User: A loop phenylalanine, flanked by serines, marks a site on the putative pre-16S rRNA nuclease from Myxococcia. I have this target and a 71-residue minibinder.

Target: MPRRVVAVDLGTRRMGVAVTDGLGLTAQPHATIERHGGQRDLDAIAAVVKQFDAERVVLGLPLDPEGRAGRAARSAEAFAERLRAVLTVPVEMIDESFSTVEATEVLLAADMSREKRKQVIDRVAAAIILQRWLAARPVLPESAP

Starting binder: SNEEFRRNFRRLRREFRDELKEILEKYVRRDAGDDDDDDDKDFEKRLIKDMVPLFTKFYKRYKELKRLARQ

Modelled complex:
Amino acid sequence: MPRRVVAVDLGTRRMGVAVTDGLGLTAQPHATIERHGGQRDLDAIAAVVKQFDAERVVLGLPLDPEGRAGRAARSAEAFAERLRAVLTVPVEMIDESFSTVEATEVLLAADMSREKRKQVIDRVAAAIILQRWLAARPVLPESAP
Amino acid sequence: SNEEFRRNFRRLRREFRDELKEILEKYVRRDAGDDDDDDDKDFEKRLIKDMVPLFTKFYKRYKELKRLARQ
Repeated sequence: MPRRVVAVDLGTRRMGVAVTDGLGLTAQPHATIERHGGQRDLDAIAAVVKQFDAERVVLGLPLDPEGRAGRAARSAEAFAERLRAVLTVPVEMIDESFSTVEATEVLLAADMSREKRKQVIDRVAAAIILQRWLAARPVLPESAP
Repeated sequence: SNEEFRRNFRRLRREFRDELKEILEKYVRRDAGDDDDDDDKDFEKRLIKDMVPLFTKFYKRYKELKRLARQ
């Protein structure tokens, strides 16, 4: 059976988390984690990795609205390095251009009454990142008829 | 050129945002009037289903734009 992959969408206040299904074919939204900074954020991700016995973490690499790598991308890379120090599995960065990050900000600006929806959107953003990663890797051989 | 890339990227991004807004407004309006215990799971599944083709389309166009700018 394919091992799980965990994707994380790093926000300023929250982290969206998604995990592959048991077949490794689709991304499933899993959780929204409040950011507290420092070790607590890393430990929260490590707990998800342990929960699913994940083989890999995929972390979004945020670009600015103009498609350039800037401060957010450097912050995400720094987070990835710290995460690698506490995990025994690889952490891979993937370009999250045209992710739901911009969509979440637009939605939050338009409908501030939907806190439950904001948290769901964060999880969905992580799932889209993971589905992008799945689509970008080589096609896996069929393992079951 | 860099300026041509940035101009085309802004255009692409605007198109993306317009289409995404239509999708999100469908889900914002629905959630405002319909709130049961399992709608979060259905909402997430429907949102992903609608968003994946959009993200795939615009990501492919973005990659092509980057490829052309590199030449």

Advisor: Every structure and outcome here is a computed prediction, with nothing measured by experiment. Each design is compared with the parent sequence, meaning the best binder so far.

User: The starting binder has no reliable placement, so neither R13 in its first helix nor E44 in its second has known partners. Evaluate the effect of R13N/E44T on affinity for the target.

Advisor: Predicted affinity decreases. This design cannot be placed reliably either, so contacts offer no explanation. The starting binder remains the parent sequence.

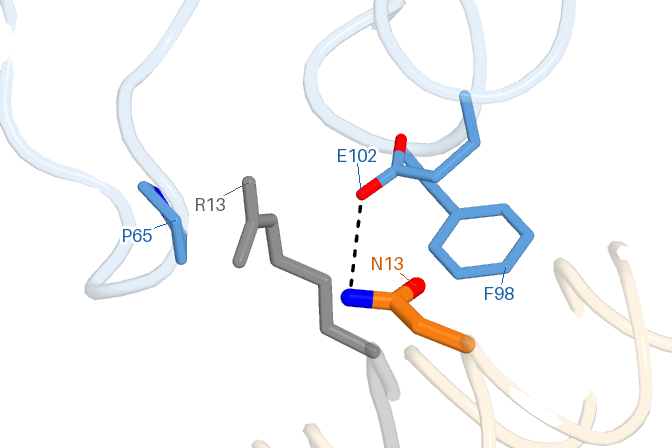
R13N near target P65, F98 and E102, with the old side chain gray, the new one orange and target residues blue. The close-ups each come from a single predicted structure, whose polar contacts are dashed; a bond that most other predictions lack is treated as absent in the text.

User: Still without known contacts, how does R10Q/E44Q/K66R, which alters both helices, look for binding?

Advisor: Promising: predicted binding improves, and this becomes the parent sequence. The binder now has a defined position. Its Q44 rests against target P29, V120 and R123, while its R66 lies along target E66 and G67 and forms a salt bridge with D95. Binder Q10 has no consistent partner. The arginine plausibly anchors the helix, though no substitution is tested alone.

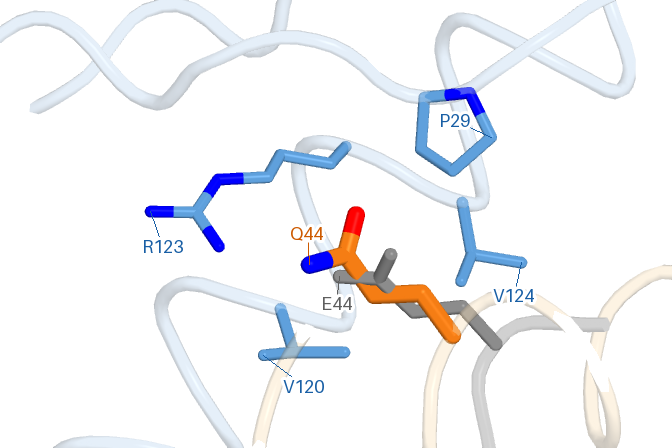
E44Q with target P29, V120, R123 and V124.

User: E25D/R66E replaces that bridging arginine and helix 1's E25, which has no regular target contact. True or false: this design binds less well than the parent sequence.

Advisor: True, it is predicted to bind less well, and its placement becomes uncertain. A glutamate facing target D95 probably turns attraction into repulsion, although E25D may contribute.

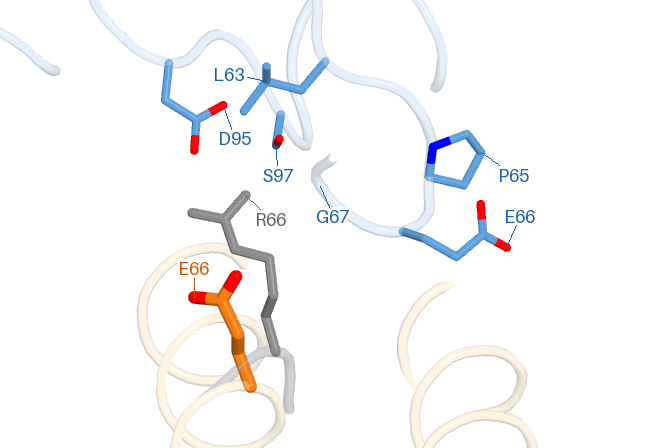
R66E with target P65, E66, G67, D95 and S97.

User: Binder F55, in helix 2, sits against target S99, A103 and I128. Assess whether F55R is likely to gain or lose affinity.

Advisor: It is predicted to lose a great deal, and no dependable bound arrangement emerges. This largely nonpolar patch probably cannot compensate for burying a charge.

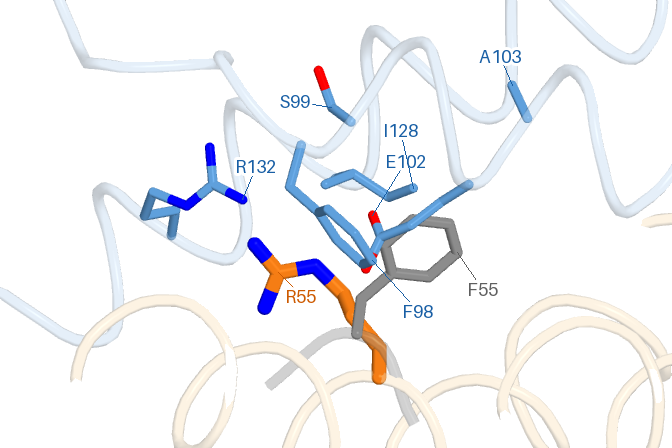
F55R with target F98, S99, A103 and I128.

User: Binder L24, in helix 1, contacts target L107 and M112, and binder Q44 meets target P29, V120 and R123. Does L24V/Q44E hold on more tightly?

Advisor: Seemingly yes, by prediction, and both substitutions enter the parent sequence. V24 settles against target V106 and L107, while the restored E44 only grazes target K116, Q119, V120 and R123. Elsewhere, binder R13 and D31 gain salt bridges to target E102 and K116 respectively, and binder L47 reaches target V120. The smaller valine may let the helices seat better, or glutamate may suit its basic surroundings.

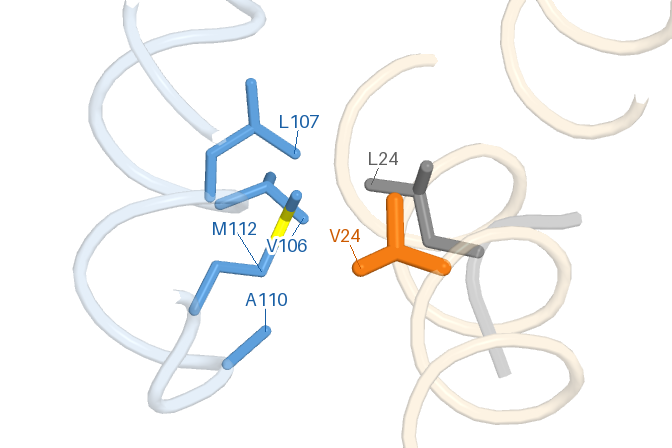
L24V with target V106, L107, A110 and M112.

User: Binder R66 now hydrogen-bonds to target S97 as well as contacting E66, G67 and D95. Would R66H be a stronger or a weaker candidate for binding?

Advisor: Much weaker, the prediction suggests. Histidine merely brushes target P65. Binder L12 gains target F98, but binder I48 and M51 lose target V120, and binder F55 loses target V124. Shorter and mostly neutral, histidine probably cannot replace arginine's link to the aspartate.

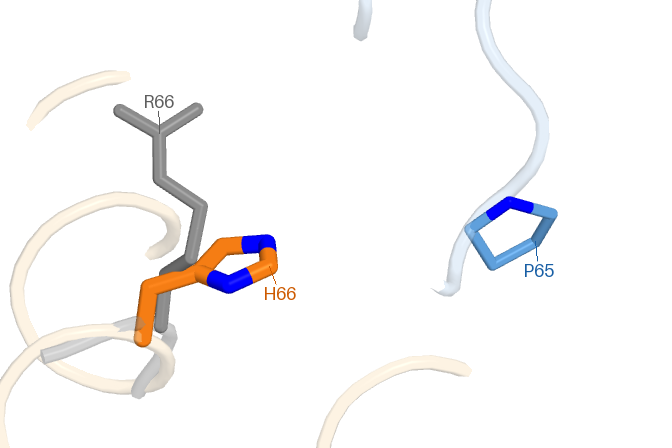
R66H with target P65.

User: Binder L12, in helix 1, skims target F98, while binder F55 contacts target F98, S99, A103, V124 and I128. Evaluate the effect of L12A/F55W on affinity.

Advisor: Predicted affinity decreases sharply. A12 has no stable contact, and W55 keeps only target S99, A103 and I128. Binder F5, F16 and R17 also lose target E66, F98 and E105 respectively. The larger ring may wedge helix 1 away, but its effect cannot be separated from that of L12A.

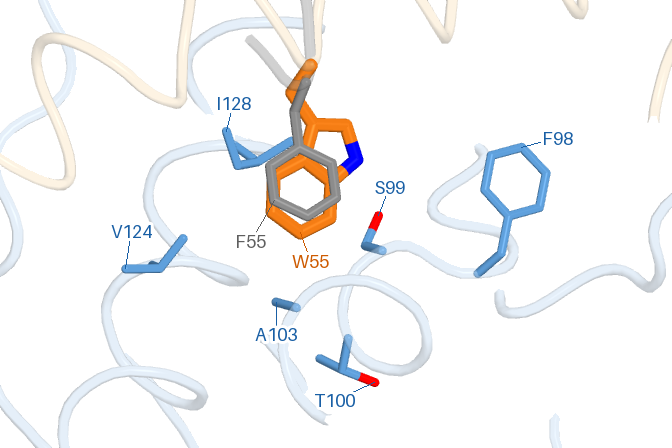
F55W with target F98, S99, A103, V124 and I128.

User: Binder T56, in helix 2, makes glancing contact with target Q131. How does T56Q look for binding?

Advisor: Poor; modelled binding deteriorates. Glutamine only grazes target Q131 and A135, while binder L47, I48 and M51 all lose target V120. The longer side chain may shift the helix, though the local contacts do not show how.

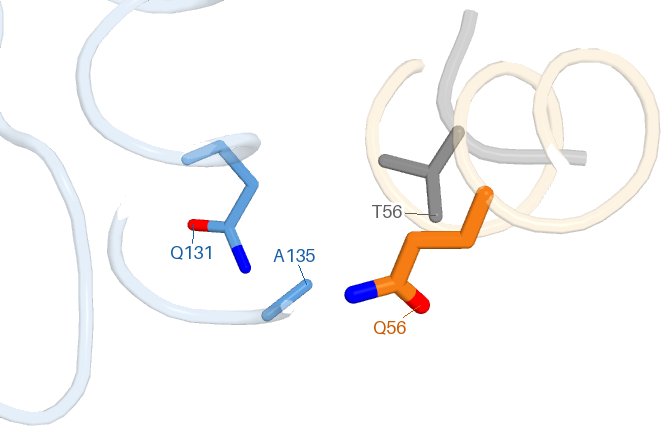
T56Q with target Q131 and A135.

User: Binder L20, in helix 1, touches target A103 and V106. Binder Y62, in helix 2, lies against target P65, S97 and F98, hydrogen-bonding to S97 and the P65 backbone, and binder R66 bridges to target D95. True or false: with L20M/Y62R/R66Y, the binder no longer binds as well as the parent sequence.

Advisor: True, it is predicted to bind far less well, with no trustworthy placement. Exchanging tyrosine and arginine probably disrupts polar bonds that depend on each group's position, although L20M could also matter.

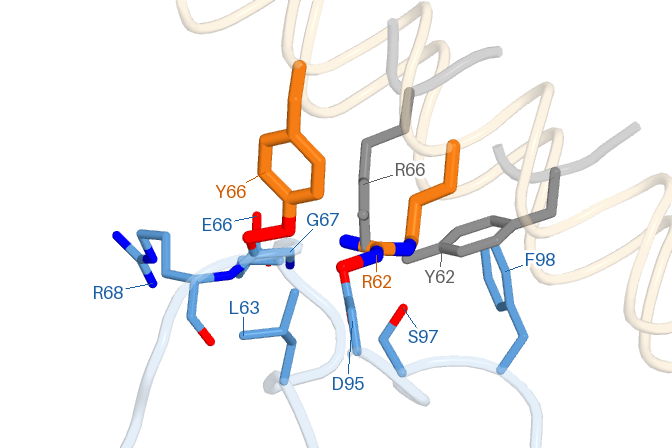
Y62R/R66Y with target E66, G67, D95, S97 and F98.

User: V24L/Y62A changes that same tyrosine, along with the valine touching target V106 and L107. Assess whether it is likely to gain or lose affinity.

Advisor: A large loss is expected. L24 keeps the valine's partners, but A62 retains only target F98. Binder L47, I48 and M51 leave target V120, while binder E44 gains packing with target R123 and binder R66 bonds to the target's P65 backbone. Losing tyrosine's ring and hydroxyl is a likely cause, though V24L also reverses part of an earlier improvement.

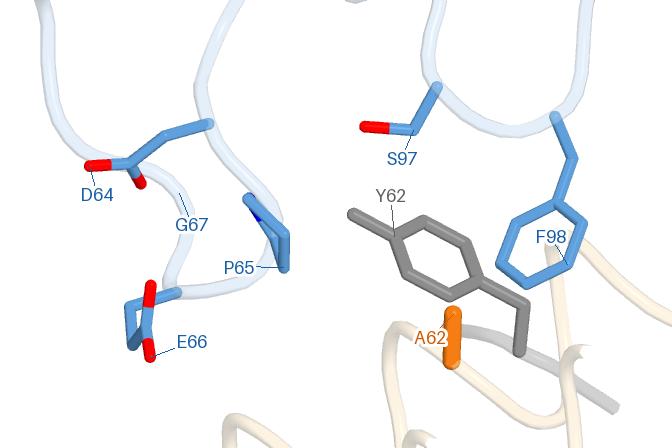
Y62A with target P65, S97 and F98.

User: Binder K49, in helix 2, has no lasting contact with the target. Does K49L hold on more tightly?

Advisor: Seemingly yes, with a large predicted gain, and K49L joins the parent sequence. Leucine rests on target P29. Its nonpolar side chain probably covers the proline ring better than a flexible, charged lysine that prefers water, extending the interface.

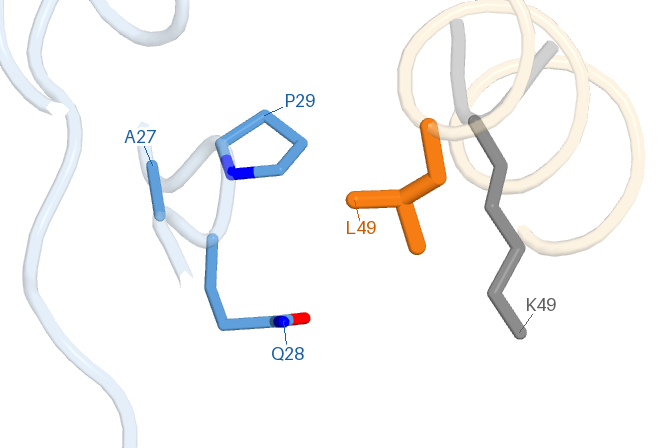
K49L with target A27, Q28 and P29.

User: Binder V28, in helix 1, leans on target D111. Would V28K be a stronger or a weaker candidate?

Advisor: Weaker, it seems from the prediction. Lysine hydrogen-bonds to the backbone of target A110 and forms no salt bridge with D111. Binder K21 gains packing with target V106, but binder M51 loses target V120. The new bond may not repay the lost packing, and nearby opposite charges need not pair.

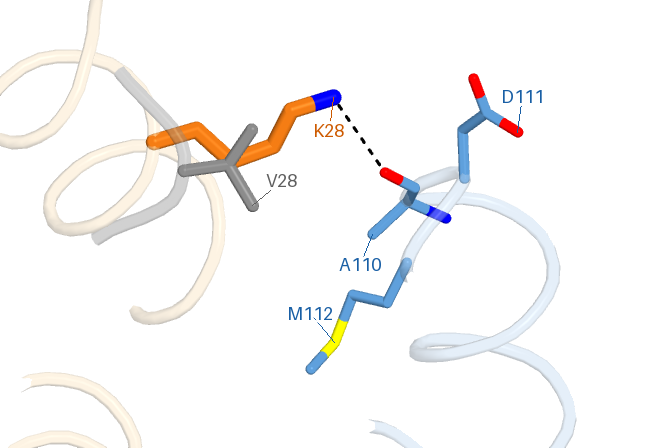
V28K with target A110, D111 and M112.

User: Binder V52, in helix 2, sits against target Q131. Evaluate the effect of V52A on affinity.

Advisor: Computed affinity decreases greatly. Alanine still touches target Q131, but binder L47 and I48 lose target V120, and I48 also loses target R123. Helix 1 picks up contacts with target F98, S99 and E105. Valine's bulk may keep the binder from tilting away from its helix 2 contacts.

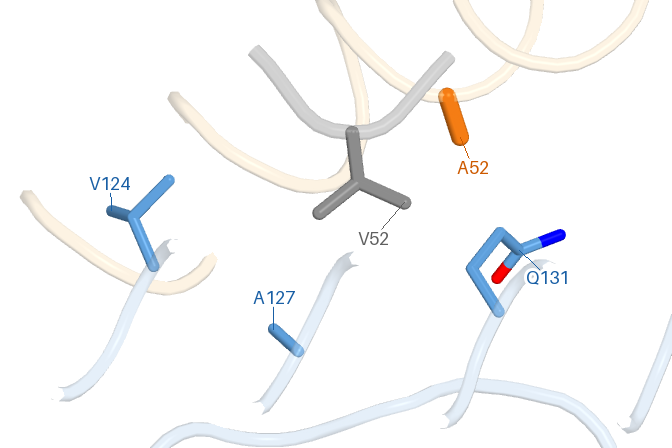
V52A with target V124, A127 and Q131.

User: In helix 1, binder K21 brushes target V106 and binder D31 pairs with target K116. Binder Y62 still bonds to target P65 and S97. How does K21E/D31V/Y62F look for binding?

Advisor: Very poor; predicted binding deteriorates steeply. E21 rests on target V106, V31 has no salt bridge, and F62 touches target P65 and F98 without hydrogen bonds. Binder L12 gains target F98, while binder L49 loses target P29. The missing polar links probably matter, but no single substitution can be blamed.

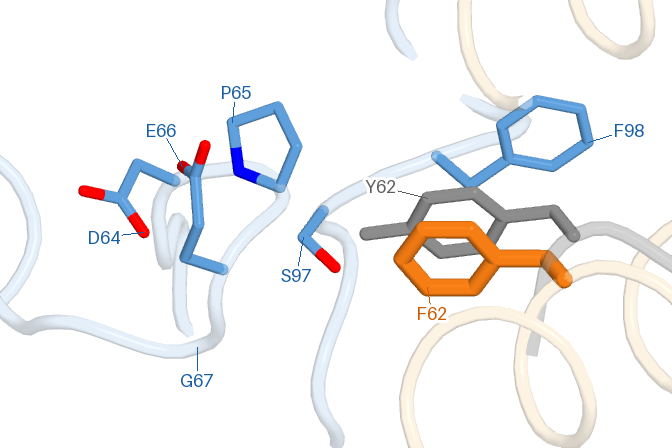
Y62F with target P65, S97 and F98.

User: Binder R17, in helix 1, pairs with target E105 and touches V106. Binder D31 pairs with target K116, and helix 2's K45 skims target Q28 and P29. True or false: R17K/D31V/K45N binds less well than the parent sequence.

Advisor: True, predicted binding is weaker. K17 keeps arginine's partners, N45 hydrogen-bonds to target R123, and V31 only grazes target K116. Binder R13 gains a bridge to target E105, and target F98 trades binder F55 for Y59. Losing the D31 salt bridge is a plausible cost, shared with the previous design but isolated in neither.

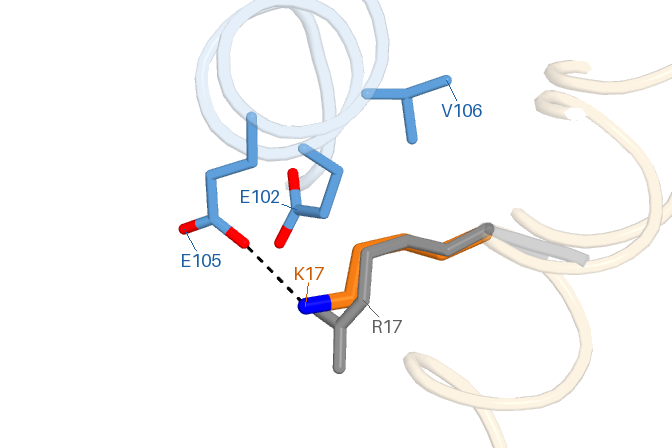
R17K with target E102, E105 and V106.

User: Binder F16, in helix 1, nestles against target F98, E102 and A103. Assess whether F16W is likely to gain or lose affinity.

Advisor: It is expected to lose affinity heavily. Tryptophan keeps the same neighbours, yet binder R17, D31 and M51 lose target V106, K116 and V120 respectively. Making room for the larger ring probably displaces other parts of the interface.

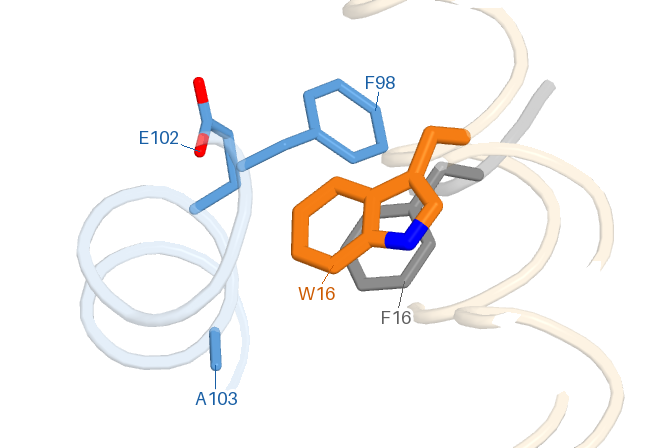
F16W with target F98, E102 and A103.

User: R17P replaces the arginine that meets target E105 and V106. Does this design hold on more tightly?

Advisor: Seemingly not; its predicted grip loosens drastically, and its position becomes unclear. Proline cannot form the salt bridge and lacks the backbone hydrogen that a helix needs for bonding, so it probably distorts helix 1 too.

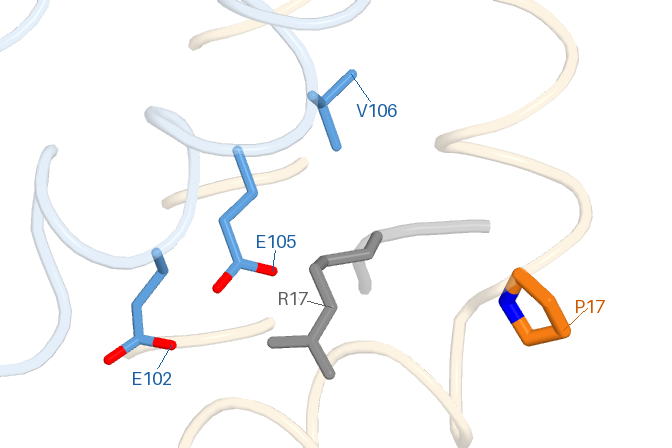
R17P with target E102, E105 and V106.

User: Binder F5, early in helix 1, covers target P65 and E66, and binder V52 touches target Q131. Would F5S/V52I be a stronger or a weaker candidate?

Advisor: Weaker, as modelled. I52 reaches target A127 as well as Q131, but S5 finds no steady partner. Binder F9 loses target P65 and F98, and binder Y62 loses its packing against P65. Removing F5 may loosen this aromatic cluster, though isoleucine's extra bulk could contribute.

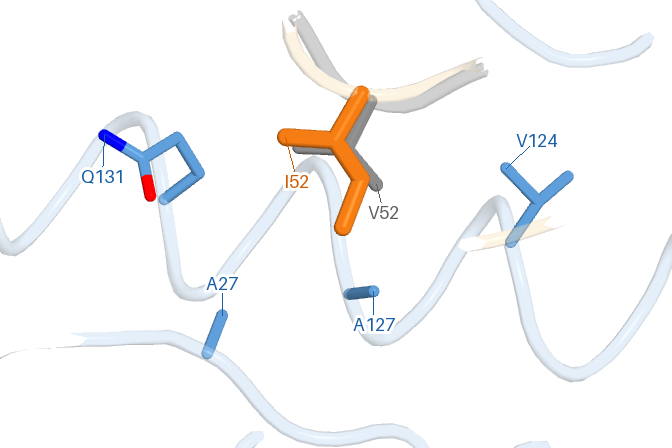
V52I with target A27, V124, A127 and Q131.

User: Which design is best overall?

Advisor: The one carrying R10Q/L24V/K49L/K66R, with position 44 back at its original glutamate. It is predicted to bind far better than the starting binder, and its interface is modelled with confidence.

Final binder: SNEEFRRNFQRLRREFRDELKEIVEKYVRRDAGDDDDDDDKDFEKRLILDMVPLFTKFYKRYKELRRLARQ

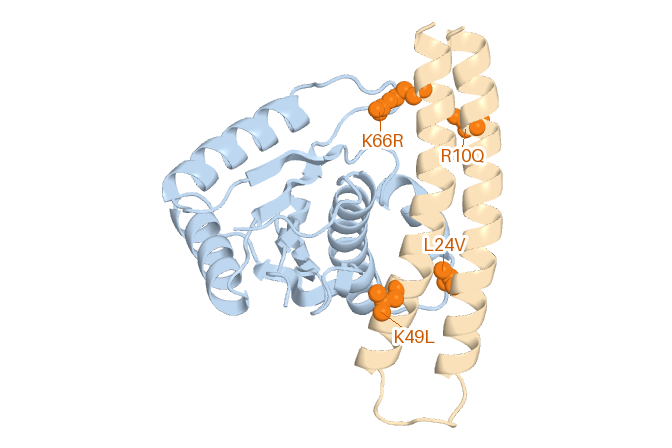
The whole final complex, with the target pale blue, the binder pale orange and side chains that differ from the start as orange spheres.

User: What does this target want from a binder?

Advisor: The predictions favor closely fitted aromatic rings around target P65 and F98, supplied by binder F5, F9, F16, F55, F58 and Y62. Aliphatic side chains extend that surface: binder L20 and V24 meet target V106, binder L47, I48 and M51 gather on target V120, and binder V52 meets target Q131. Leucine at binder position 49, against target P29, gives the clearest gain from a single substitution.

They also favor precisely placed polar groups: tyrosine at binder position 62 to bond with target S97 and the P65 backbone, and arginine at 66 to reach target D95. Binder R13, R17, D31 and E44 pair with target E102, E105, K116 and R123 respectively, though the worth of each bridge is not isolated.

In the binder, the predictions disfavor tryptophan at 16, arginine at 55, alanine at 52, histidine at 66, proline at 17, lysine at 28 and glutamine at 56. Designs that enlarge F55 or replace F5, D31 or Y62 also fare worse, always alongside other substitutions. Above all, avoid trading established packing for a new local contact: many designs with weaker predicted binding lose contacts between helix 2 and target V120.